Designing a helical binder for the ferric uptake regulation protein of Campylobacterales

The target is the ferric uptake regulation protein (Fur), a metal-responsive regulator of gene expression. The chosen site poses a mixed chemical problem. Its center is greasy, built from aromatic and aliphatic side chains, but its borders carry acids, lysines, a histidine and polar groups. A binder has to bury nonpolar surface in the middle while answering charge and polarity at the edges. The binder here is a small protein of three helices, and its first helix makes most of the contacts.

Target sequence: MENSQEMAFNIFLDSFKKNVSKVGFKNTIQKDYILKTLYLSKKHLTADDIFLEIKEKYNMSVGMATIYNAIKFLHEMHLVNLLNIGDGTIRYEFNHEIHHDHLICTNCSSIIEFTDEIIEEQQNTIAKKYDFYLKEHIMILYGICEKCQKVDSNS

Starting binder sequence: DERRELRLNALLMARFMYRLARRRLKDPRFRRRSDETKRRIVREFKEAFREAPDSDDEEVVEIYQDFAADTQDTIVRLDREDREERERRRRQ

A model of the two together, with the target as the first chain:
């Protein structure tokens, strides 16, 4: 039932390992676990989350410096996206090539992914107005989620 | 779904290969390698993408075609730079 994502990851990982070696970058088992953790996660993970998940799921301890260096490489290659929570915390997610934008609660750090066709159309309209060829965009909306609004109103 | 995820992964891999090849070819250590070694590496990339073939997805096909063209342009540029460097050394 959920085997399709794991099958897709195994196919992707086989290709990734083959291609990394062809370009002269050394692939390590630590990179494999970091990539697997990010690819299969449905959450935006901190570096600490990645460390803990690898330890708990694979009984392996990967140093934080190794994790940060792998993330830097993966981000440079556009396999991983960074999300700034707004409090100095950075979270990471695998780039599945499915565009979405983010709503972030500044109180509880909850994250909502969304795509809105009207917003996408207006962004293209703005690009045309200023004679830009639009390649990509990043949009983050910071605010207060419904749950956190209710807590404030009950004070 | 499963078919869409596999298609998006093929697109992601094509773009990853393009970025990795560009980074490798811009690395000073690579520029010092022989022309034969450089061409072999680029040919291995072209061969790897030649076997990702039967996609109905026009975007995946376009990425593969662009990758092949960019790789060929890189080979031509490397050959020109190597010829110019040899000429410069002979004149000095």
């Amino acid at each position: 039932m959920e085997n399709s994502q794991e099958m897709a990851f195994n196919i992707f990982l086989d290709s990734f390992k083959k291609n990394v070696s062809k370009v002269g970058f050394k692939n390590t088992i630590q990179k494999d676990y970091i990539l697997k953790t990010l690819y299969l996660s449905k959450k935006h993970l901190t570096a600490d989350d990645i460390f803990l998940e690898i330890k708990e799921k694979y009984n392996m301890s990967v140093g934080m410096a190794t994790i940060y260096n792998a993330i830097k490489f993966l981000h440079e290659m556009h396999l991983v996206n960074l999300l700034n929570i707004g409090d100095g915390t950075i979270r990471y997610e695998f780039n599945h090539e499915i565009h979405h934008d983010h709503l972030i609660c500044t109180n509880c750090s909850s994250i909502i992914e969304f795509t809105d066709e009207i917003i996408e159309e207006q962004q293209n309209t703005i690009a045309k107005k200023y004679d830009f060829y639009l390649k990509e965009h990043i949009m983050i909306l910071y605010g207060i989620c419904e749950k956190c609004q209710k807590v404030d109103s009950n004070s | 779904d499963e078919r869409r995820e596999l298609r998006l992964n093929a697109l992601l891999m094509a773009r990853f290969m393009y970025r990795l090849a560009r980074r490798r070819l811009k690395d000073p250590r690579f520029r010092r390698r022989s022309d034969e070694t450089k061409r072999r590496i680029v040919r291995e990339f072209k061969e790897a993408f030649r076997e990702a073939p039967d996609s109905d997805d026009e975007e995946v096909v376009e990425i593969y075609q662009d990758f092949a063209a960019d790789t060929q342009d890189t080979i031509v540029r490397l050959d020109r730079e190597d010829r110019e460097e040899r000429e410069r050394r002979r004149r000095q």

The structures and the outcomes below are both computed; nobody has measured an affinity here. Each design is compared with the incumbent, the best design so far, and replaces it only if it is predicted to bind better.

In the starting model, the binder's Leu12, Phe16 and Leu20 cover the greasy center, which includes the target's Phe12, Phe16, Val20, Met77 and Leu79. Around them, the binder's Arg15 forms a salt bridge with the target's Glu97, Arg23 forms one with Glu76, and Glu5 and Asn9 hydrogen-bond to Tyr39.

Consider Glu2→Phe, near the start of helix 1. When this replacement is introduced into the incumbent, predicted binding to the target improves. Glu2 touches only the target's Ser4, whereas Phe2 also reaches Met7 and Ala8. The likely reason is that a large nonpolar ring suits these neighbors better than a charged side chain does. Phe2 is carried forward.

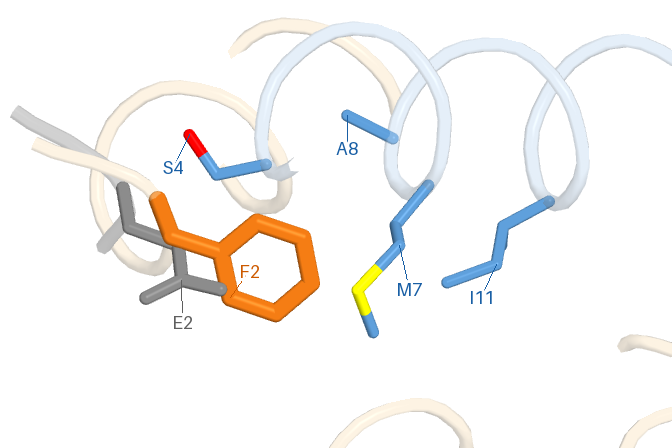
Close-up of Glu2→Phe with the target's Ser4, Met7, Ala8 and Ile11; the old side chain is gray, the new one orange and the target's residues blue. Only one of the repeated predictions is pictured each time, with dashes for its possible hydrogen bonds; the text goes by what most predictions agree on, which may be fewer bonds.

The next design combines Met17→Phe/Arg19→Ala/Glu51→Asp/Val60→Ala. The verdict is strongly destabilizing for predicted binding, and the incumbent stays. Before the change, Met17 rests on the target's Asn19, Arg19 packs against Met77 and His78 and hydrogen-bonds to His78, and Glu51 in helix 2 pairs with Lys18. Val60, in helix 3, has no steady contact. With the replacements, the model no longer places the binder reliably, so there are no new contacts to interpret. The set fails together, and no single member can be blamed.

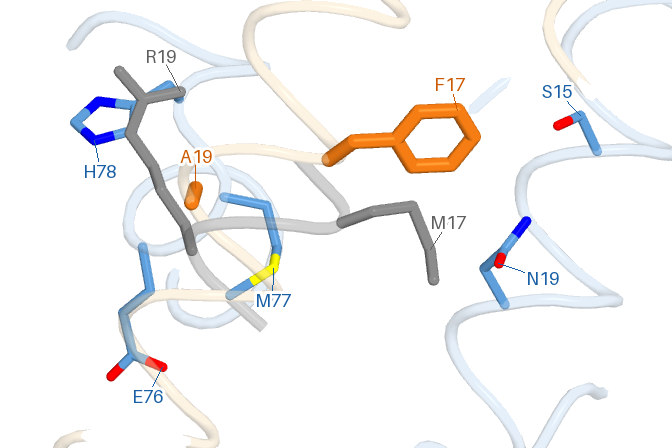
Close-up of Arg19→Ala and Met17→Phe with the target's Ser15, Asn19, Glu76, Met77 and His78.

Now take Leu6→Tyr/Arg15→Tyr/Pro53→Thr/Val60→Gln. With these applied, contact with the target is expected to weaken, and the design is set aside. Leu6 packs on the target's Ala8 and Ile11, but Tyr6 keeps only Ile11. Arg15 gives up its salt bridge with Glu97, and Tyr15 leans on His78 and Ile98 instead. Positions 53 and 60 lack steady contacts before and after. The whole binder also shifts, so the effects are entangled, though losing the charge pair at Glu97 is a plausible part of the cost.

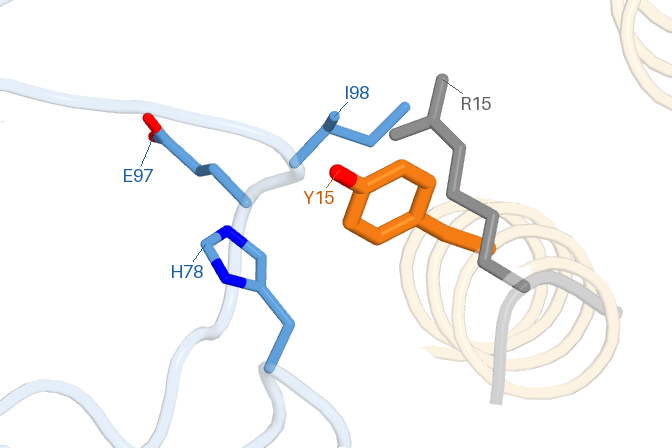
Close-up of Arg15→Tyr with the target's His78, Glu97 and Ile98.

The following design carries Glu36→Ala/Ala48→Val/Ala52→Leu/Asp73→Ile. For this variant, predicted affinity for the target rises relative to the incumbent, and all four replacements are kept. Ala48, in helix 2, packs on the target's Lys22; Val48 also reaches Asn19. Leu52, in a loop, makes only marginal contact with Asn19, where Ala52 had none. Positions 36 and 73 touch nothing on the target in either model. Elsewhere, Leu20 loses contact with Val20 and Val23. The larger side chain at 48 may help by covering more surface, but the set does not isolate it.

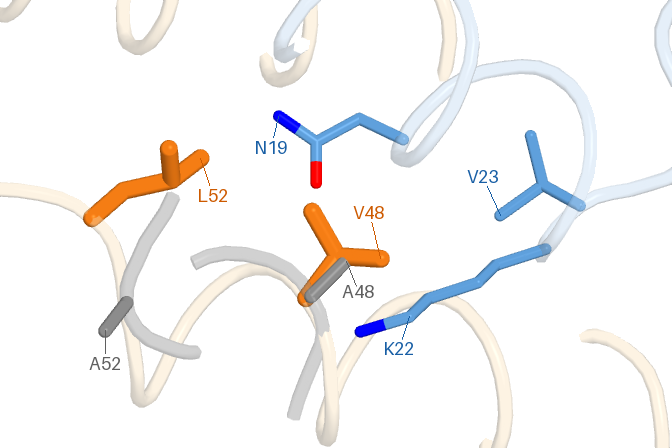
Close-up of Ala48→Val and Ala52→Leu with the target's Asn19, Lys22 and Val23.

Another set is Asn9→Gly/Leu12→Ala/Met17→Phe/Arg19→Ala, all in helix 1. Introduced into the incumbent, it leaves predicted binding far weaker, so none of it is kept. Asn9 packs on the target's Phe12 and Tyr39 and hydrogen-bonds to Tyr39; Gly9 has no side chain to do this and only grazes Phe12. Leu12 spans Phe12, Leu79, Phe94 and Glu97, while Ala12 retains Phe94 alone. Phe17 exchanges Val23 for Val20 and keeps Asn19. Ala19 still meets Met77 but loses His78. The broad loss of packing and polar contact probably explains the result, without showing which replacement matters most.

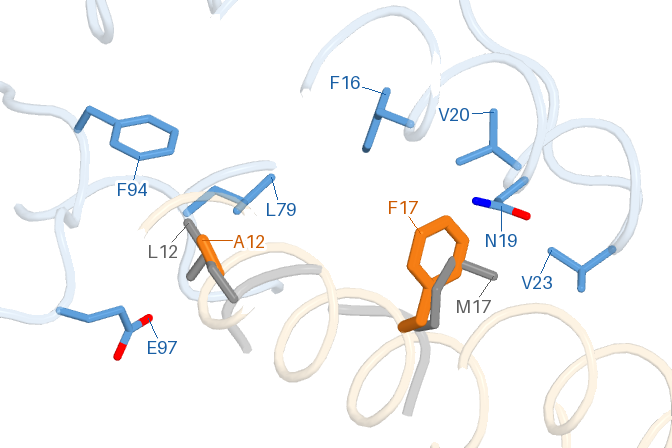
Close-up of Leu12→Ala and Met17→Phe with the target's Phe16, Asn19, Val20, Val23, Leu79, Phe94 and Glu97.

Leu12→Ala returns in different company: Leu12→Ala/Glu44→Arg/Glu51→Asp. The verdict this time is stabilizing for predicted binding, and the trio joins the incumbent. Ala12 touches only the target's Glu97, having lost Phe12, Leu79 and Phe94. In helix 2, Arg44 packs on Val23 as Glu44 did, and Asp51 preserves the salt bridge with Lys22. These contacts do not explain the gain. They do show that shortening the acid at 51 need not break its charge pair, and that Ala12 can belong to an improved design.

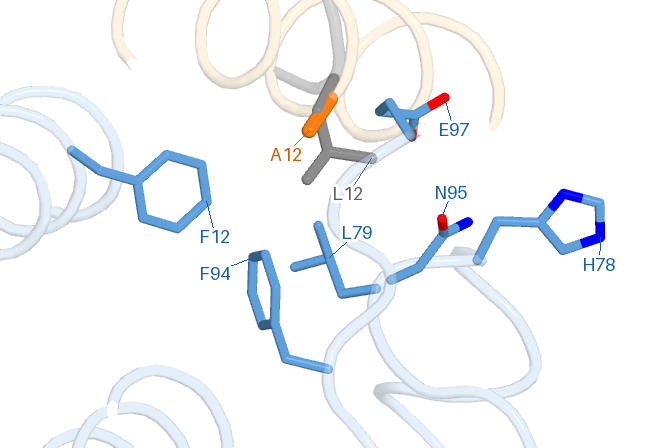
Close-up of Leu12→Ala with the target's Phe12, His78, Leu79, Phe94, Asn95 and Glu97.

Next comes Leu8→Gln/Met13→Leu/Met17→Phe/Arg22→Leu, again all in helix 1. With this set, contact with the target is predicted to strengthen, and it is carried forward. Gln8 keeps Leu8's packing on the target's Glu97 and Ile98. Leu13 holds Phe12 and Phe16 but drops Ser15. Phe17 stays on Asn19 and trades Val23 for Val20. Arg22 sits near the target's Lys135, a like charge, and Leu22 removes that repulsion, which may contribute to the gain. Phe17, present in two failed sets, is evidently not harmful in every context.

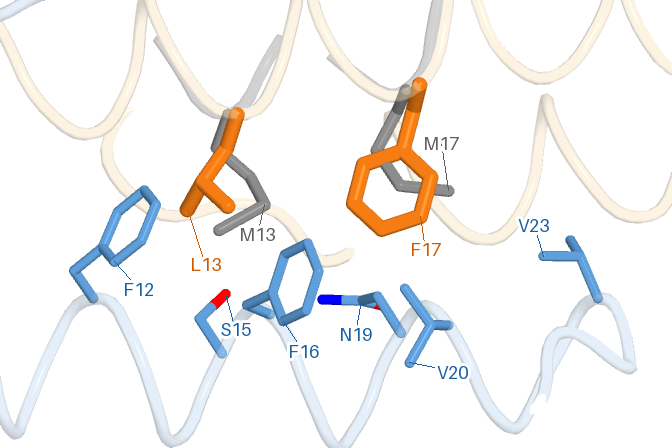
Close-up of Met13→Leu and Met17→Phe with the target's Phe12, Ser15, Phe16, Asn19, Val20 and Val23.

A bulkier proposal is Gln8→Trp/Phe17→Leu/Arg44→Trp. For this variant, predicted affinity falls far below the incumbent's, and the incumbent stands. Trp8 keeps the target's Glu97 but loses Ile98. Leu17 keeps Asn19 but loses Val20. Trp44 packs on Lys22 and Val23, which Arg44 only brushes. Meanwhile, Arg15 loses its salt bridge with Glu97, and Phe45 leaves Val23. The lost charge pair is a reasonable suspect, but the three replacements cannot be separated.

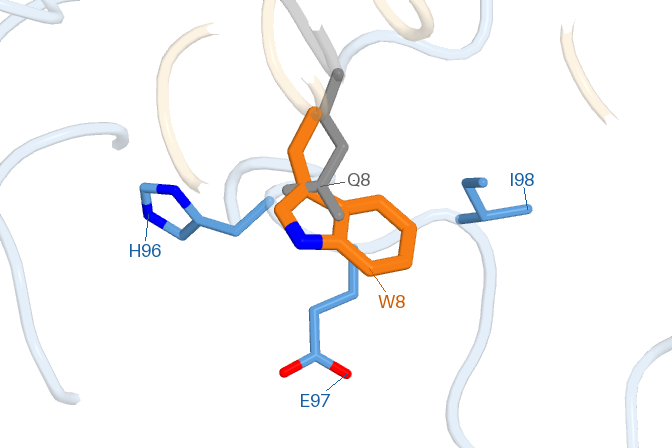
Close-up of Gln8→Trp with the target's His96, Glu97 and Ile98.

Arg4→Gln/Glu5→Ile/Asn9→Asp/Phe45→Leu tests mostly polar positions. Introduced into the incumbent, it weakens predicted binding severely and is rejected. Glu5 packs on the target's Gln5 and Ala8 and hydrogen-bonds to Tyr39; Ile5 cannot form that side-chain hydrogen bond and makes only faint contact. Asp9 retains the contacts of Asn9, including the hydrogen bond to Tyr39, and Leu45 still packs on Val23. Position 4 has no steady contact. The loss at position 5 is the clearest change, though it is not tested alone.

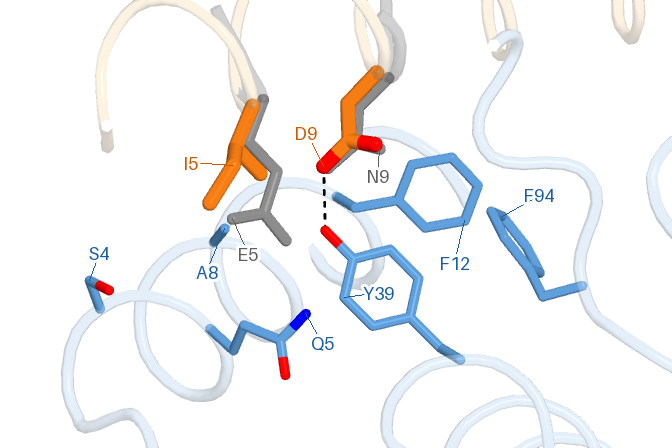
Close-up of Asn9→Asp and Glu5→Ile with the target's Ser4, Gln5, Ala8, Phe12, Tyr39 and Phe94.

Ile63→Arg, in helix 3, is a single replacement. Its verdict is destabilizing for predicted binding, so Ile63 stays. Neither side chain steadily touches the target. Arg15 gains contact with the target's His78, while Arg19 exchanges its hydrogen bond to His78 for one to the backbone of Glu76. These small rearrangements do not clearly account for the loss.

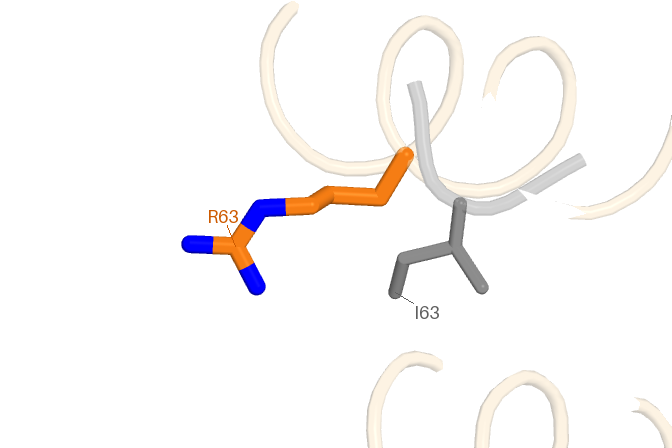
Close-up of Ile63→Arg, with no target residue close enough to be drawn.

The same replacement appears in Arg19→Ala/Ile63→Arg/Gln92→Asn. Contact with the target should again weaken, and the incumbent is unchanged. Ala19 keeps the target's Met77 but loses both packing and hydrogen bonding at His78, as expected from its short, nonpolar side chain. Leu20 also leaves Phe73. Positions 63 and 92 have no steady contacts. Since Ile63→Arg is unfavorable by itself, this result cannot be pinned on Ala19.

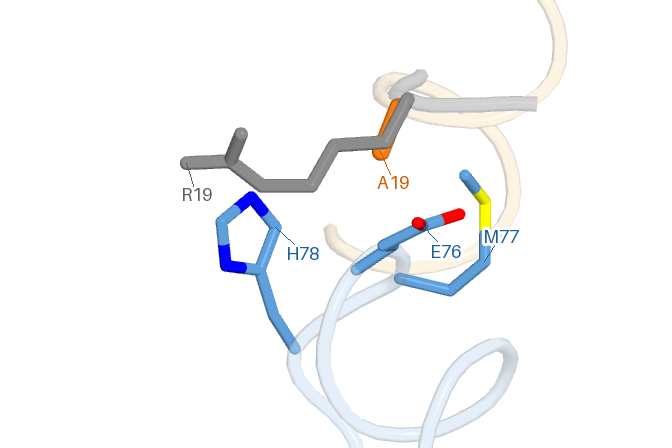
Close-up of Arg19→Ala with the target's Glu76, Met77 and His78.

Ala10→Arg places a long, charged side chain in helix 1. For this variant, predicted affinity falls relative to the incumbent, and Ala10 is retained. Position 10 makes no steady contact either way. Ala12 gains Glu97 and Pro53 loses Ser15, a mixed exchange that leaves the drop unexplained.

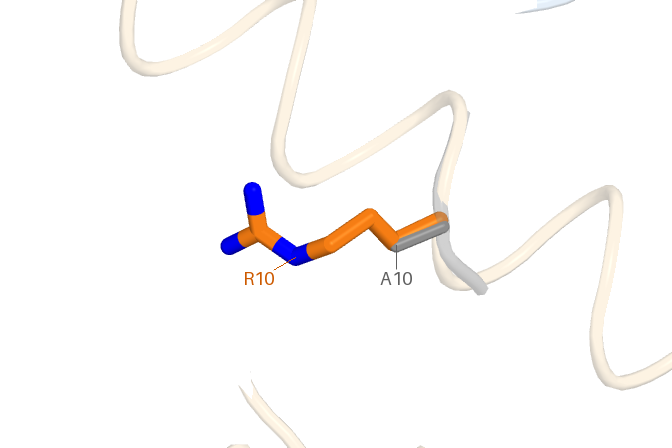
Close-up of Ala10→Arg, with no target residue close enough to be drawn.

Asp1→Ser changes the binder's first residue, in a loop. Introduced into the incumbent, it leaves predicted binding essentially unchanged, and Asp1 remains. Neither residue steadily touches the target, which fits the lack of effect.

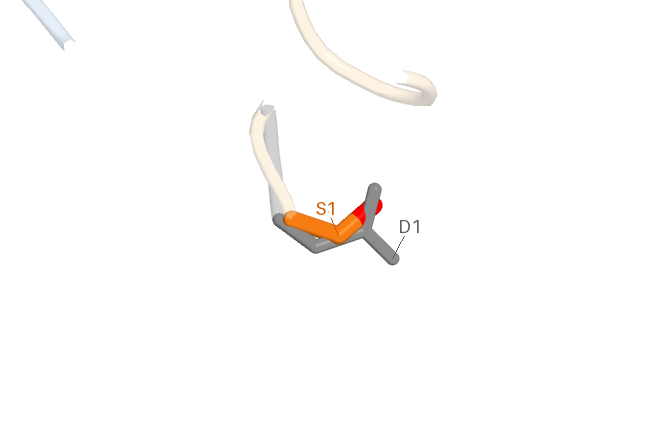
Close-up of Asp1→Ser, with no target residue close enough to be drawn.

Phe2→Ser/Glu5→Leu/Leu6→Ile/Phe45→Val alters the start of helix 1 and one site in helix 2. The verdict is strongly destabilizing for predicted binding, and the incumbent holds. Ser2 loses the target's Ser4, Met7 and Ala8. Leu5 keeps Ala8 but loses Gln5 and the hydrogen bond to Tyr39. Ile6 loses Ala8 and Ile11, and Val45 barely meets Val23. Such a wide loss of nonpolar contact likely contributes, with the shares of the four unknown.

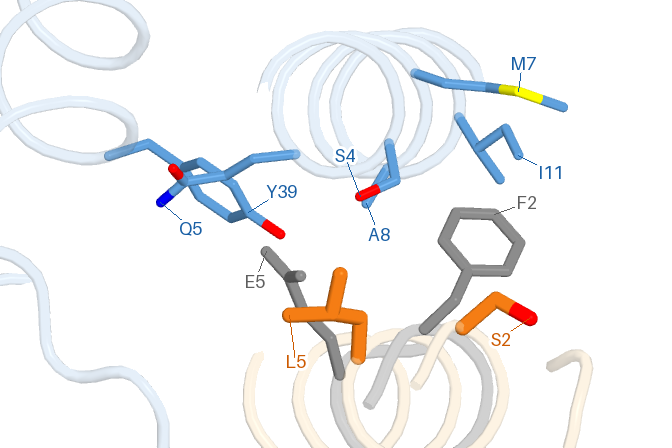
Close-up of Glu5→Leu and Phe2→Ser with the target's Ser4, Gln5, Met7, Ala8, Ile11 and Tyr39.

Arg19→Lys exchanges one positive side chain for another. Contact with the target should persist, with predicted binding about level, and Arg19 is kept. Lys19 still packs on Met77 and His78 but lacks the hydrogen bond to His78. Retained charge and packing may be enough here.

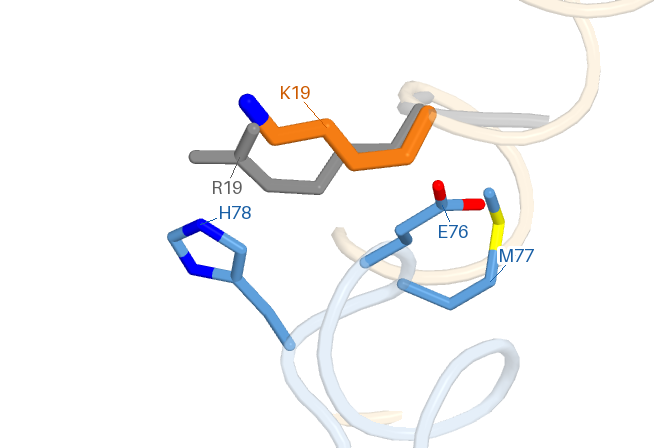
Close-up of Arg19→Lys with the target's Glu76, Met77 and His78.

Gln8→Leu restores the starting residue at position 8. For this variant, predicted affinity stays level with the incumbent's, and Gln8 is kept. Both side chains pack on the target's Glu97 and Ile98, so this spot seems to accept either a polar or a nonpolar side chain of moderate size.

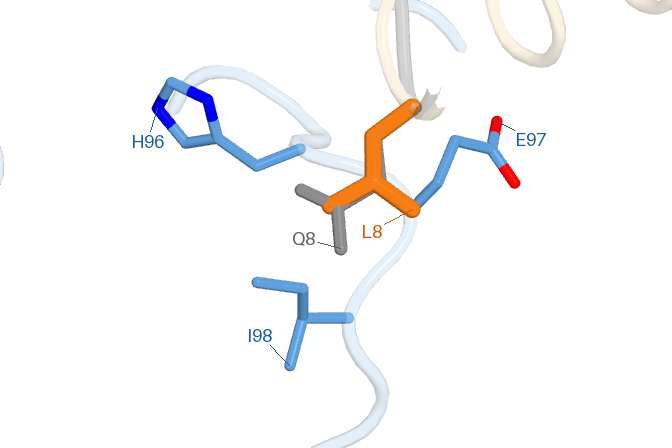
Close-up of Gln8→Leu with the target's His96, Glu97 and Ile98.

The overall best is therefore the design that gained Gln8, Leu13, Phe17 and Leu22 on top of the earlier accepted replacements. It is predicted to bind far better than the starting binder.

Final binder sequence: DFRRELRQNALALARFFYRLALRRLKDPRFRRRSDATKRRIVRRFKEVFRDLPDSDDEEVVEIYQDFAADTQITIVRLDREDREERERRRRQ

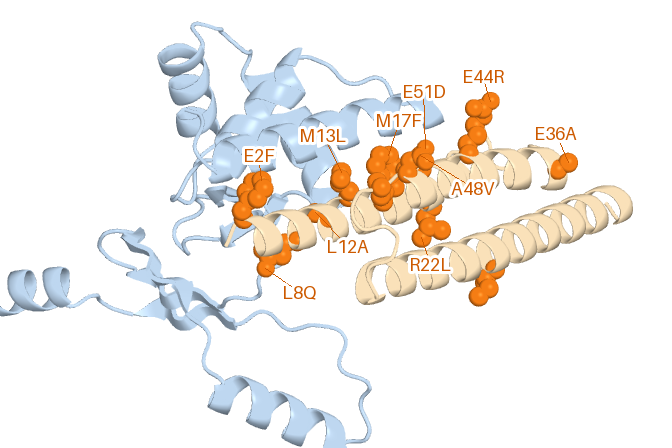
The whole final complex, with the target pale blue, the binder pale orange, and the side chains that differ from the start shown as orange spheres.

What does this target want from a binder? The predictions favor a first helix with a nonpolar face and polar or charged flanks. Position 2 favors Phe beside the target's Ser4, Met7 and Ala8, the best-isolated gain here. Leu6, Leu13, Phe16 and Leu20 supply further nonpolar contact; of these, 16 and 20 are never varied, so their importance is read from the model alone. Phe17 is acceptable in the best design, but its own contribution is unresolved.

At the edges, the predictions favor keeping Glu5 and Asn9 near Tyr39, Arg15 opposite Glu97, and Arg23 opposite Glu76. Replacements at 5, 9 and 15 occur only in losing sets, never alone, and 23 is untested. Position 19 accepts Arg or Lys, while Ala there remains doubtful. In helix 2, Val48 and an acid at 51 suit the surface around Lys22, and Phe45 covers Val23.

It seems wise to avoid positive charge near Lys135, though Arg22→Leu is not isolated, and to be wary of Trp at position 8. Arg at 10 or 63 is predicted to hurt even without touching the target, a reminder that contacts alone do not explain every outcome.